The target is D,D-heptose 1,7-bisphosphate phosphatase, a bacterial enzyme that takes part in making a sugar building block of the outer membrane's lipopolysaccharide. The sequence used here may be one domain of it.

Target sequence: MYNMWGESEVKDIEQGSPDQILDRNQLNKKYSKPLIAIDRDGVLIECNGNIKNTDQFVPIAGSIEAISMIRSKGYKLAIIFDQPGISKNELTIDQVEEMNAYMLNLFGEAGCPSIDGILYNASDSKDDPWSKPKPLMFYRLRDEFKVPIKGGYYVGDRLIDAKMADKAKLKPILVKTGKFSEDEKKFNSYSNRPLKKKTKTYNNLLDFAKALP

The site combines three kinds of surface. Helices offer greasy side chains such as Ala101, Leu104 and Phe145 among acidic ones such as Glu97, Glu98 and Glu144. A strand running from Gly117 to Asn121 has backbone available for pairing, and loops near Ile13 to Pro18 and Ala122 to Trp130 frame the rest.

The binder is a 68-residue miniprotein with four strands and a closing helix.

Starting binder: MLRRRLLRVRTHRDRRGDTITIYIYFVRFGDLYFITVEYRIKDKNGKERERYGLIIPEVSRRLLRRLL

Folding the sequences together gives this model.
Amino acid sequence: MYNMWGESEVKDIEQGSPDQILDRNQLNKKYSKPLIAIDRDGVLIECNGNIKNTDQFVPIAGSIEAISMIRSKGYKLAIIFDQPGISKNELTIDQVEEMNAYMLNLFGEAGCPSIDGILYNASDSKDDPWSKPKPLMFYRLRDEFKVPIKGGYYVGDRLIDAKMADKAKLKPILVKTGKFSEDEKKFNSYSNRPLKKKTKTYNNLLDFAKALP
Amino acid sequence: MLRRRLLRVRTHRDRRGDTITIYIYFVRFGDLYFITVEYRIKDKNGKERERYGLIIPEVSRRLLRRLL
């Protein structure tokens, strides 16, 4: 994977939060606790496929506050999601980037000046190496943002999210928002007992954030 | 409100023979600015293997100097 962010000095950025001028090493030092990777749909916002505008970007109650709380506690923080609609020509990269910018703005308004990054899978392929429960997304996140994933957490709302986290040796967290209810019976079944023992569940992202040291 | 400018397109081939195309954008949204990157990875037959995007929310002066 190409990494062009090498070490160079920032010069003459007139406006922005203090965190925007930190290089990656300085950012990792300021936020020294483990990575918390958070699925967007069903955890941060209501589940809904192609989010094209702000009317469709509906934060789950307490989720934006949770982001601010997690970051203020010193955790590395990334948002990840699937967006196959790009490859299906159902929405544009401009629409996706506008929603990403809107999301970052909501975080800023809630007192979170930065996160480590946003990563999304835009592929529509059945043989997609990024398909859950394959853990590639976490390795790309680690490599692109220069953040360790070992000892980190992944927060999702689906059984497959917990499986993906477990495959990458992240601590799986499930929230009972989004589509958790569709998977709850299977998650609690005998065949998933080993995964359930490794997985902590919370009613929502804010309750997870409050439980963090 | 979002303003997005393509800074660079890079293409190279990896050890597997896959073609990797990298699109690098500078983005401004109100008072926010950041770098976005899109990757498209195709095998030797042109079949897309991976397509993903990322947002680098910090925009270090060192990075901007290199790009501008």
């Amino acid at each position: 994977m190409y990494n062009m962010w090498g070490e160079s000095e920032v010069k003459d950025i007139e406006q922005g939060s203090p965190d925007q001028i930190l290089d990656r090493n300085q950012l990792n030092k300021k936020y020294s606790k483990p990575l918390i990777a958070i699925d967007r749909d069903g955890v941060l916002i209501e589940c809904n496929g192609n989010i094209k505008n702000t009317d469709q970007f509906v934060p789950i109650a307490g989720s934006i506050e949770a982001i601010s709380m997690i970051r203020s506690k010193g955790y590395k923080l990334a948002i990840i999601f699937d967006q196959p609609g790009i490859s299906k020509n159902e929405l544009t990269i401009d629409q996706v980037e506008e929603m990403n910018a809107y999301m970052l703005n909501l975080f800023g308004e809630a007192g979170c000046p930065s996160i480590d990054g946003i990563l999304y899978n835009a592929s529509d392929s059945k043989d997609d190496p990024w398909s859950k429960p394959k853990p590639l997304m976490f390795y790309r996140l680690r490599d692109e943002f220069k953040v360790p994933i070992k000892g980190g957490y992944y927060v999702g709302d689906r059984l497959i999210d917990a499986k993906m986290a477990d495959k990458a040796k992240l601590k799986p967290i499930l929230v009972k928002t989004g589509k958790f209810s569709e998977d709850e019976k299977k998650f609690n079944s005998y065949s998933n007992r080993p995964l359930k023992k490794k997985t902590k569940t919370y009613n929502n992202l804010l309750d997870f954030a409050k439980a963090l040291p | 409100m979002l303003r997005r400018r393509l800074l660079r397109v890079r293409t190279h081939r990896d050890r597997r023979g896959d073609t990797i195309t990298i699109y690098i954008y500078f983005v401004r949204f109100g008072d926010l600015y950041f770098i976005t990157v899109e990757y498209r990875i195709k095998d030797k037959n042109g079949k897309e293997r991976e397509r993903y995007g990322l947002i680098i929310p910090e925009v270090s002066r060192r990075l901007l100097r290199r790009l501008l």

In the starting model, the binder's strand 4 pairs with the target strand through backbone hydrogen bonds from Gly53 and Ile55. Around that seam, the binder's Leu54 sits against the target's Leu119, Glu144 and Phe145, and its Glu50 forms a salt bridge with the target's Arg140.

Structures and outcomes alike are computed: each effect is read from a structure prediction model's interface score, and no experiment has confirmed any of them. Each candidate makes a change to the best design so far, called the parent, and replaces it only if it is predicted to do better.

## G53I

Glycine 53 sits in the middle of strand 4, between Tyr52 and Leu54. Can G53I be regarded as beneficial for engagement of the target?

Yes, the prediction is that it is beneficial, by a plain margin, and the candidate becomes the new parent. Gly53 offers the target only a backbone hydrogen bond to Tyr120. Ile53 keeps that bond and lays a side chain against Tyr120 as well. The likely reason is the added greasy surface where glycine has none. The pose also shifts: Ile55 picks up Glu97 and Tyr120 but leaves Asn100, while Leu54 loses Leu119.

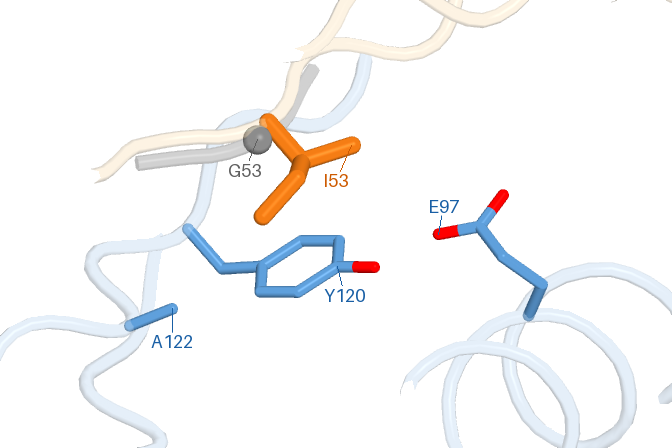
Close-up of G53I, with the old side chain in gray, the new one in orange and the target's Glu97, Tyr120 and Ala122 in blue. Dashes in these pictures mark polar contacts in a single prediction; the text counts only contacts that most of the models share.

## L63F

Leucine 63 lies on the binder's helix, near the target's Ile13. Hypothetically, would L63F make this binder worse at binding the target or better?

Neither, according to the model; it comes out about level, and the parent stays. Leu63 touches Ile13, whereas Phe63 holds no steady contact with the target. The binder's Pro57 also loses its contact with Leu104. Since the prediction hardly moves, the Leu63 contact probably contributes little here.

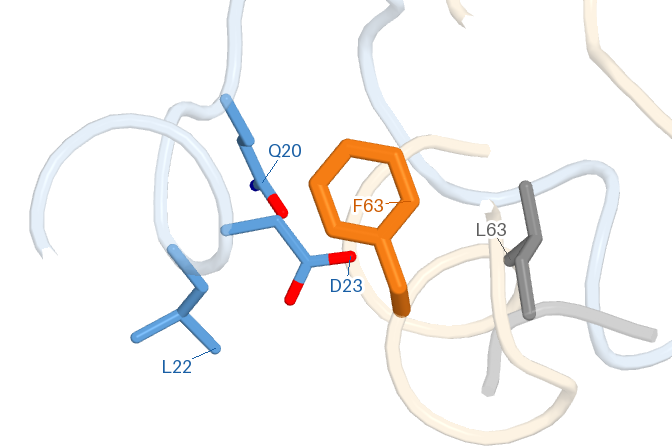
Close-up of L63F, with the old binder laid onto the new pose and the target's Gln20, Leu22 and Asp23 drawn.

## I55V

Isoleucine 55 is on strand 4, two residues along from the new Ile53. It pairs with the target's Ile118 through its backbone, and its side chain reaches Glu97, Ile118 and Tyr120. In what direction, if any, would I55V move binding to the target?

Upward, the model predicts, and plainly so; Val55 is carried forward in the new parent. The backbone hydrogen bond to Ile118 remains, as does the side chain's contact with that residue, but Glu97 and Tyr120 are no longer touched. Elsewhere, the binder's Ile35 gains a contact with the target's Trp5. A smaller side chain with fewer contacts would not obviously be an improvement, so the contacts leave this result largely unexplained.

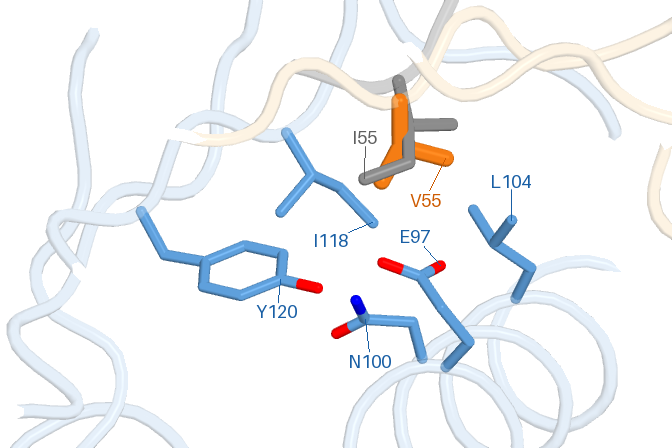
Close-up of I55V, with the target's Glu97, Asn100, Leu104, Ile118 and Tyr120 drawn.

## G30K

Glycine 30 is in the loop between strands 2 and 3 and has no steady contact with the target. Would you expect G30K to destabilise the binder–target complex?

No, its predicted stability likely stays the same, and the parent is kept. Lys30 does no more than skim the target's Asn105, while the binder's Leu32 gives up its contact with Ala101. The long, charged side chain probably finds no firm partner here.

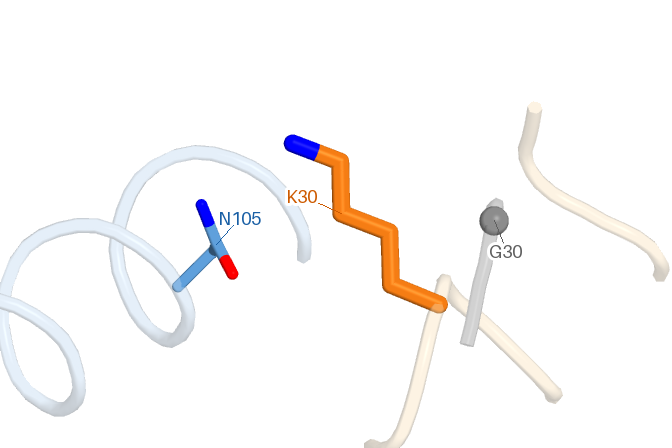
Close-up of G30K, with the target's Asn105 drawn.

## R66K

Arginine 66 is near the end of the binder's helix, and in the parent it makes no steady contact with the target. Can R66K be regarded as beneficial for engagement of the target?

No, it is predicted to be inconsequential, so the parent is unchanged. Lys66 makes no steady contact either. The pose shifts and Ile35 loses Trp5, yet the overall prediction hardly moves. That fits a swap that keeps the positive charge at a position doing little in this pose.

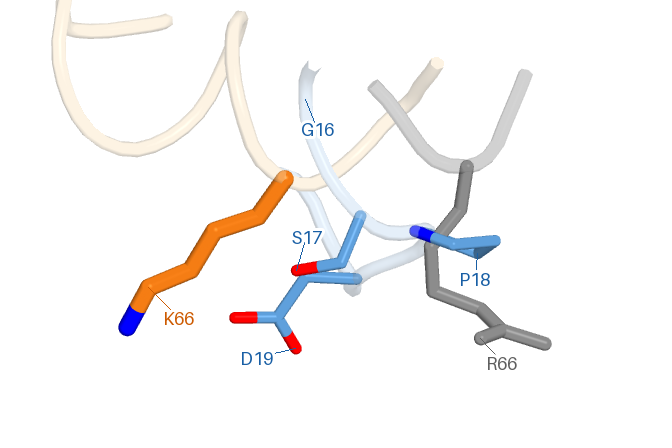
Close-up of R66K, with the old binder laid onto the new pose and the target's Gly16, Ser17, Pro18 and Asp19 drawn.

## E38M

Glutamate 38 is on strand 3, at the fringe of the interface, where it only grazes the target's Ile93. Hypothetically, would E38M make this binder better at binding the target or worse?

Worse, and by a large margin in the prediction; the parent stays. Met38 grazes Ile93 just as Glu38 does, so the local contact cannot account for the drop. The pose shifts around it: Glu50 loses Pro129, Ile35 loses Trp5, and Thr36 trades its packing against Glu97 for a hydrogen bond. There are gains too, with Arg8 reaching Glu14 and Ile24 reaching Ile21. The contacts do not explain so large a loss.

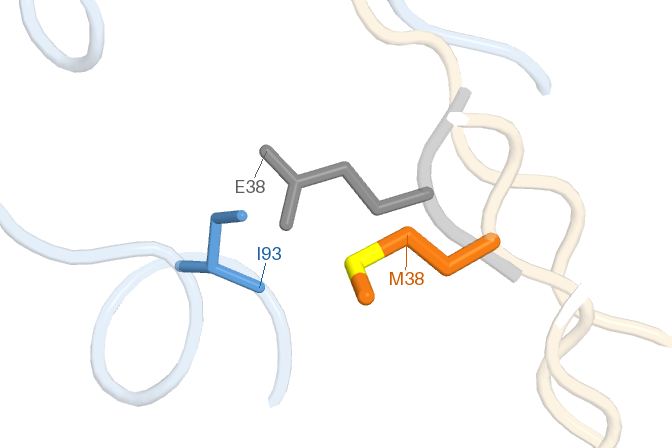
Close-up of E38M, with the target's Ile93 drawn.

## F34P

Phenylalanine 34, also on strand 3, rests against the target's Ala101. In what direction, if any, would F34P move binding to the target?

Downward, by a plain margin in the prediction, so Phe34 remains in the parent. Pro34 has no steady contact with the target. The pose shifts, and a new salt bridge between the binder's Lys47 and the target's Asp127 does not make up the difference. Losing the large aromatic side chain that covered Ala101 is a likely cause.

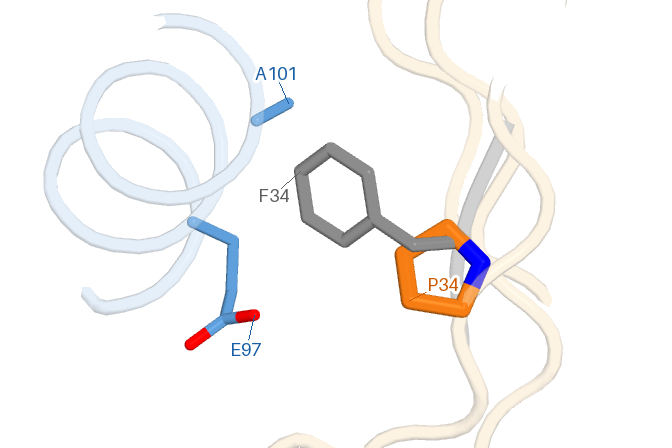
Close-up of F34P, with the target's Glu97 and Ala101 drawn.

## F34Y

The same position can be tested more gently, with a ring that carries a hydroxyl. Would you expect F34Y to destabilise the binder–target complex?

No, the computed stability likely stays the same, and the parent is kept. Tyr34 still lies against Ala101 and also meets Leu104. Keeping the aromatic ring probably preserves what matters here, and the added hydroxyl brings no clear benefit.

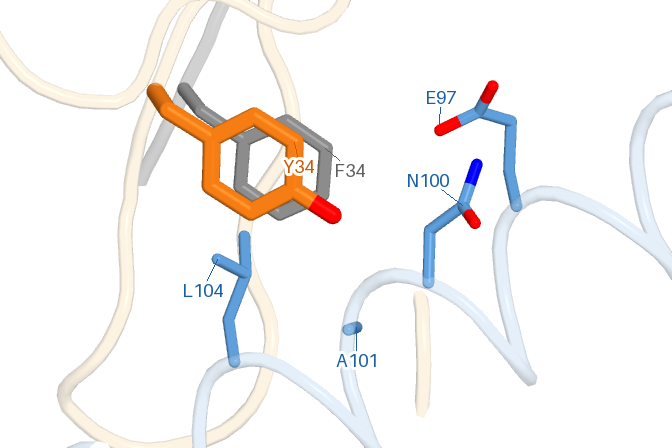
Close-up of F34Y, with the target's Glu97, Asn100, Ala101 and Leu104 drawn.

## R62P

Arginine 62 is in the binder's helix and comes only marginally close to the target's Asp19. Can R62P be regarded as beneficial for engagement of the target?

No, the model sees it as inconsequential, and the parent stands. Pro62 makes no steady contact with the target, and Ile35 loses Trp5. With so slight a contact to begin with, the arginine's charge probably adds little to the interface in this pose.

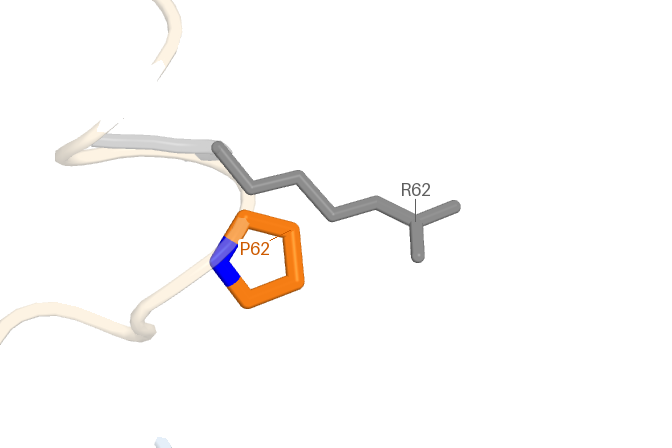
Close-up of R62P, with the old binder laid onto the new pose and no target residue close enough to be drawn.

## L54D

Leucine 54 is on strand 4, with its side chain among the target's Leu119, Glu144 and Phe145. Hypothetically, would L54D make this binder worse at binding the target or better?

Worse, and the predicted loss is large; the parent keeps Leu54. Asp54 gives up all three of those contacts and only brushes Ile118. The pose shifts, Tyr39 loses its hydrogen bond to Glu144, and Leu32 loses Ala101, while Phe26 gains Trp5. The likely reason is charge: a negative side chain suits neither the greasy Leu119 and Phe145 nor the negative Glu144.

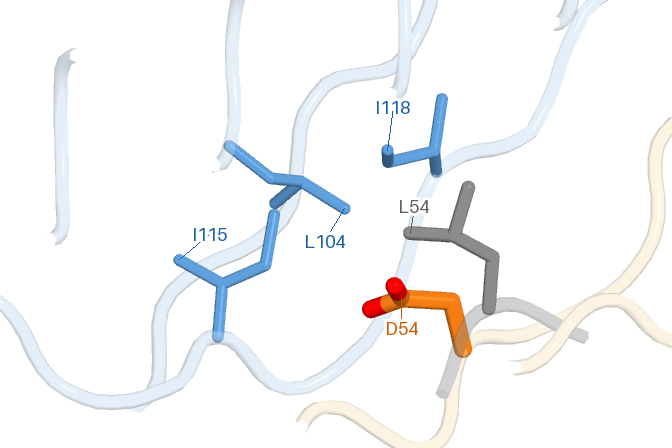
Close-up of L54D, with the old binder laid onto the new pose and the target's Leu104, Ile115 and Ile118 drawn.

## R8K

Arginine 8, on strand 1, forms a salt bridge with the target's Glu9. In what direction, if any, would R8K move binding to the target?

No direction; the prediction stays put, and so does the parent. Lys8 keeps the positive charge but makes no steady contact, so the salt bridge is gone. The pose shifts and Ile35 loses Trp5. That salt bridge probably adds little to predicted binding in this pose.

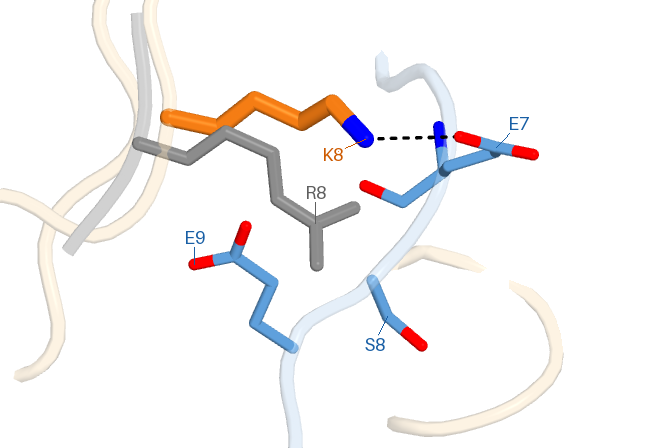
Close-up of R8K, with the target's Glu7, Ser8 and Glu9 drawn.

## R62W

Position 62 can also take a large aromatic side chain. Would you expect R62W to destabilise the binder–target complex?

No, the modelled complex likely stays as stable as before, and the parent does not change. Trp62 does gain a contact, lying against the target's Asp12, while Ile35 loses Trp5. An acidic partner offers a large greasy ring little to bury against, which may be why the new contact brings no predicted gain.

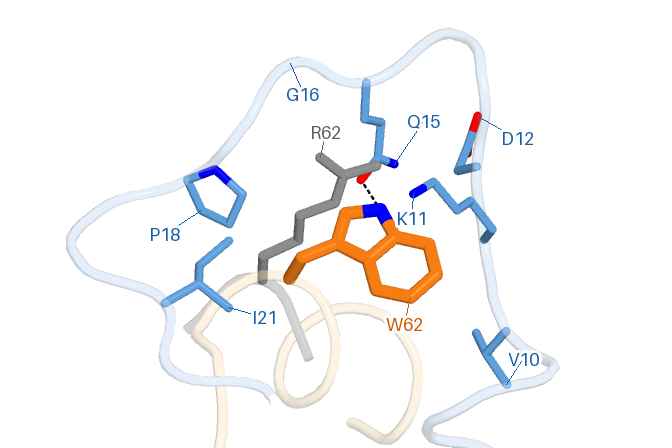
Close-up of R62W, with the target's Val10, Lys11, Asp12, Gln15, Gly16, Pro18 and Ile21 drawn.

## R10F

Arginine 10 is on strand 1, only lightly touching the target's Trp5 and Gly6. Can R10F be regarded as beneficial for engagement of the target?

Yes, it is predicted to be beneficial, by a plain margin, and Phe10 enters the new parent. Its ring settles against Glu14, Gly16, Pro18 and Ile21. The pose shifts, and neighbouring Val9 gains a contact with Ile13 and a backbone hydrogen bond with Glu14, while Leu2 reaches Asp94. Ile35 loses Trp5 and Thr36 loses Glu97. A greasy aromatic ring probably suits Pro18 and Ile21 better than a charged arginine does.

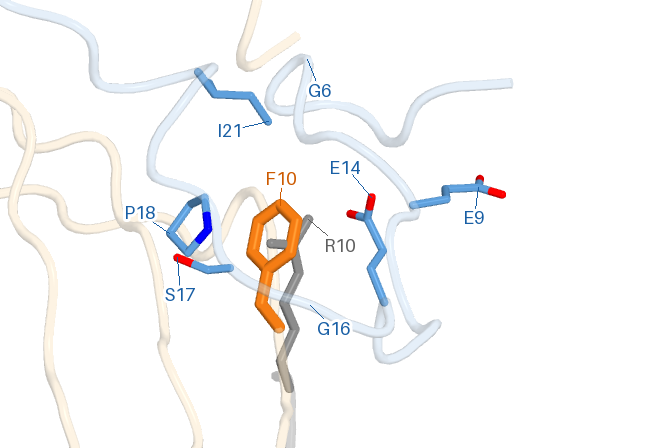
Close-up of R10F, with the target's Gly6, Glu9, Glu14, Gly16, Ser17, Pro18 and Ile21 drawn.

## F10M

Does position 10 need a ring, or will any greasy side chain do? Hypothetically, would F10M make this binder better at binding the target or worse?

Worse, by a plain margin in the prediction, so the parent keeps Phe10. Met10 has no steady contact with the target. The pose shifts, Val9 loses both Ile13 and its backbone hydrogen bond with Glu14, and Arg8 loses a salt bridge with Glu14. Thr36 regains Glu97. Methionine is greasy too, so the aromatic ring itself seems to matter here.

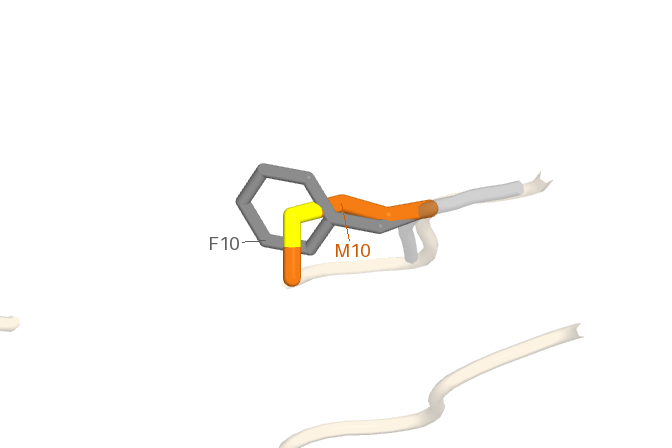
Close-up of F10M, with the old binder laid onto the new pose and no target residue close enough to be drawn.

## F29Y

Phenylalanine 29, at the end of strand 2, lies against the target's Glu98 and Ala101. In what direction, if any, would F29Y move binding to the target?

No direction; it is predicted to stay put, and the parent is kept. Tyr29 rests against the same two residues. The ring is retained, and the extra hydroxyl finds no recorded partner on the target.

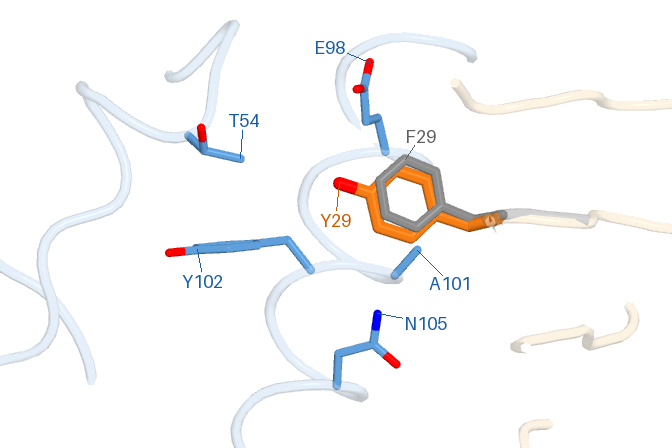
Close-up of F29Y, with the target's Thr54, Glu98, Ala101, Tyr102 and Asn105 drawn.

## Y52W

Tyrosine 52, on strand 4, touches Leu119, Trp130 and Arg140 and hydrogen-bonds to Glu144. Would you expect Y52W to destabilise the binder–target complex?

No, predicted stability likely stays the same, and the parent remains. Trp52 keeps the three packing contacts and lies against Glu144 instead of hydrogen-bonding to it. The larger aromatic surface may offset the lost hydrogen bond.

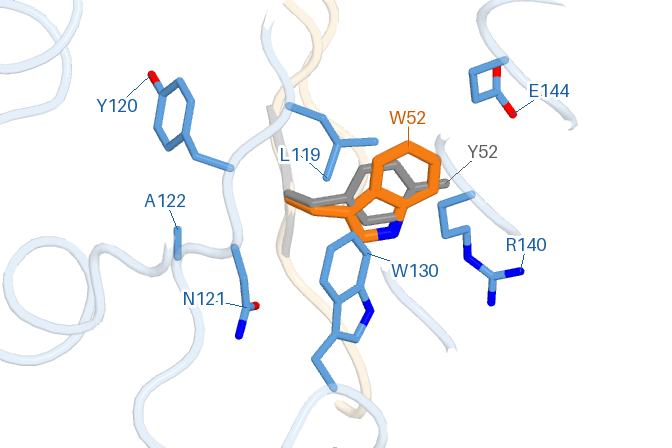
Close-up of Y52W, with the target's Leu119, Tyr120, Asn121, Ala122, Trp130, Arg140 and Glu144 drawn.

## What this target wants from a binder

The best design overall is the parent left standing after Y52W. It carries G53I, I55V and R10F, and it is predicted to bind far better than the starting binder.

Final binder: MLRRRLLRVFTHRDRRGDTITIYIYFVRFGDLYFITVEYRIKDKNGKERERYILVIPEVSRRLLRRLL

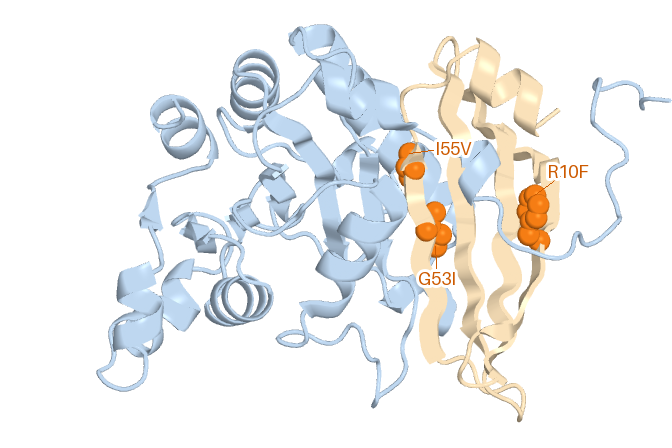
The whole final complex, with the target in pale blue, the binder in pale orange and the side chains that differ from the start shown as orange spheres.

The predictions favor a binder that pairs strand 4 with the target's strand and covers the greasy patches on either side. At position 53, isoleucine is preferred to glycine, adding contact with Tyr120 while keeping the backbone bond. At 55, valine is preferred to isoleucine, for reasons the contacts leave open. Leu54 should stay greasy, because aspartate there is predicted to be very costly.

Aromatic rings suit several places. Position 10 favors phenylalanine over both arginine and methionine, against Pro18 and Ile21. Position 34 accepts phenylalanine or tyrosine against Ala101, but not proline. Positions 29 and 52 tolerate a change of ring, with phenylalanine and tyrosine level at the first, and tyrosine and tryptophan level at the second.

Glu38 is best left alone: methionine there is predicted to do great harm, though the contacts do not show why. Positions 8, 30, 62, 63 and 66 look forgiving of the changes tried. Those changes were tested before Phe10 shifted the pose, however, and in the final model Arg8 forms a salt bridge with Glu14 while Arg66 hydrogen-bonds to the backbone of Gln20, so their tolerance may no longer hold.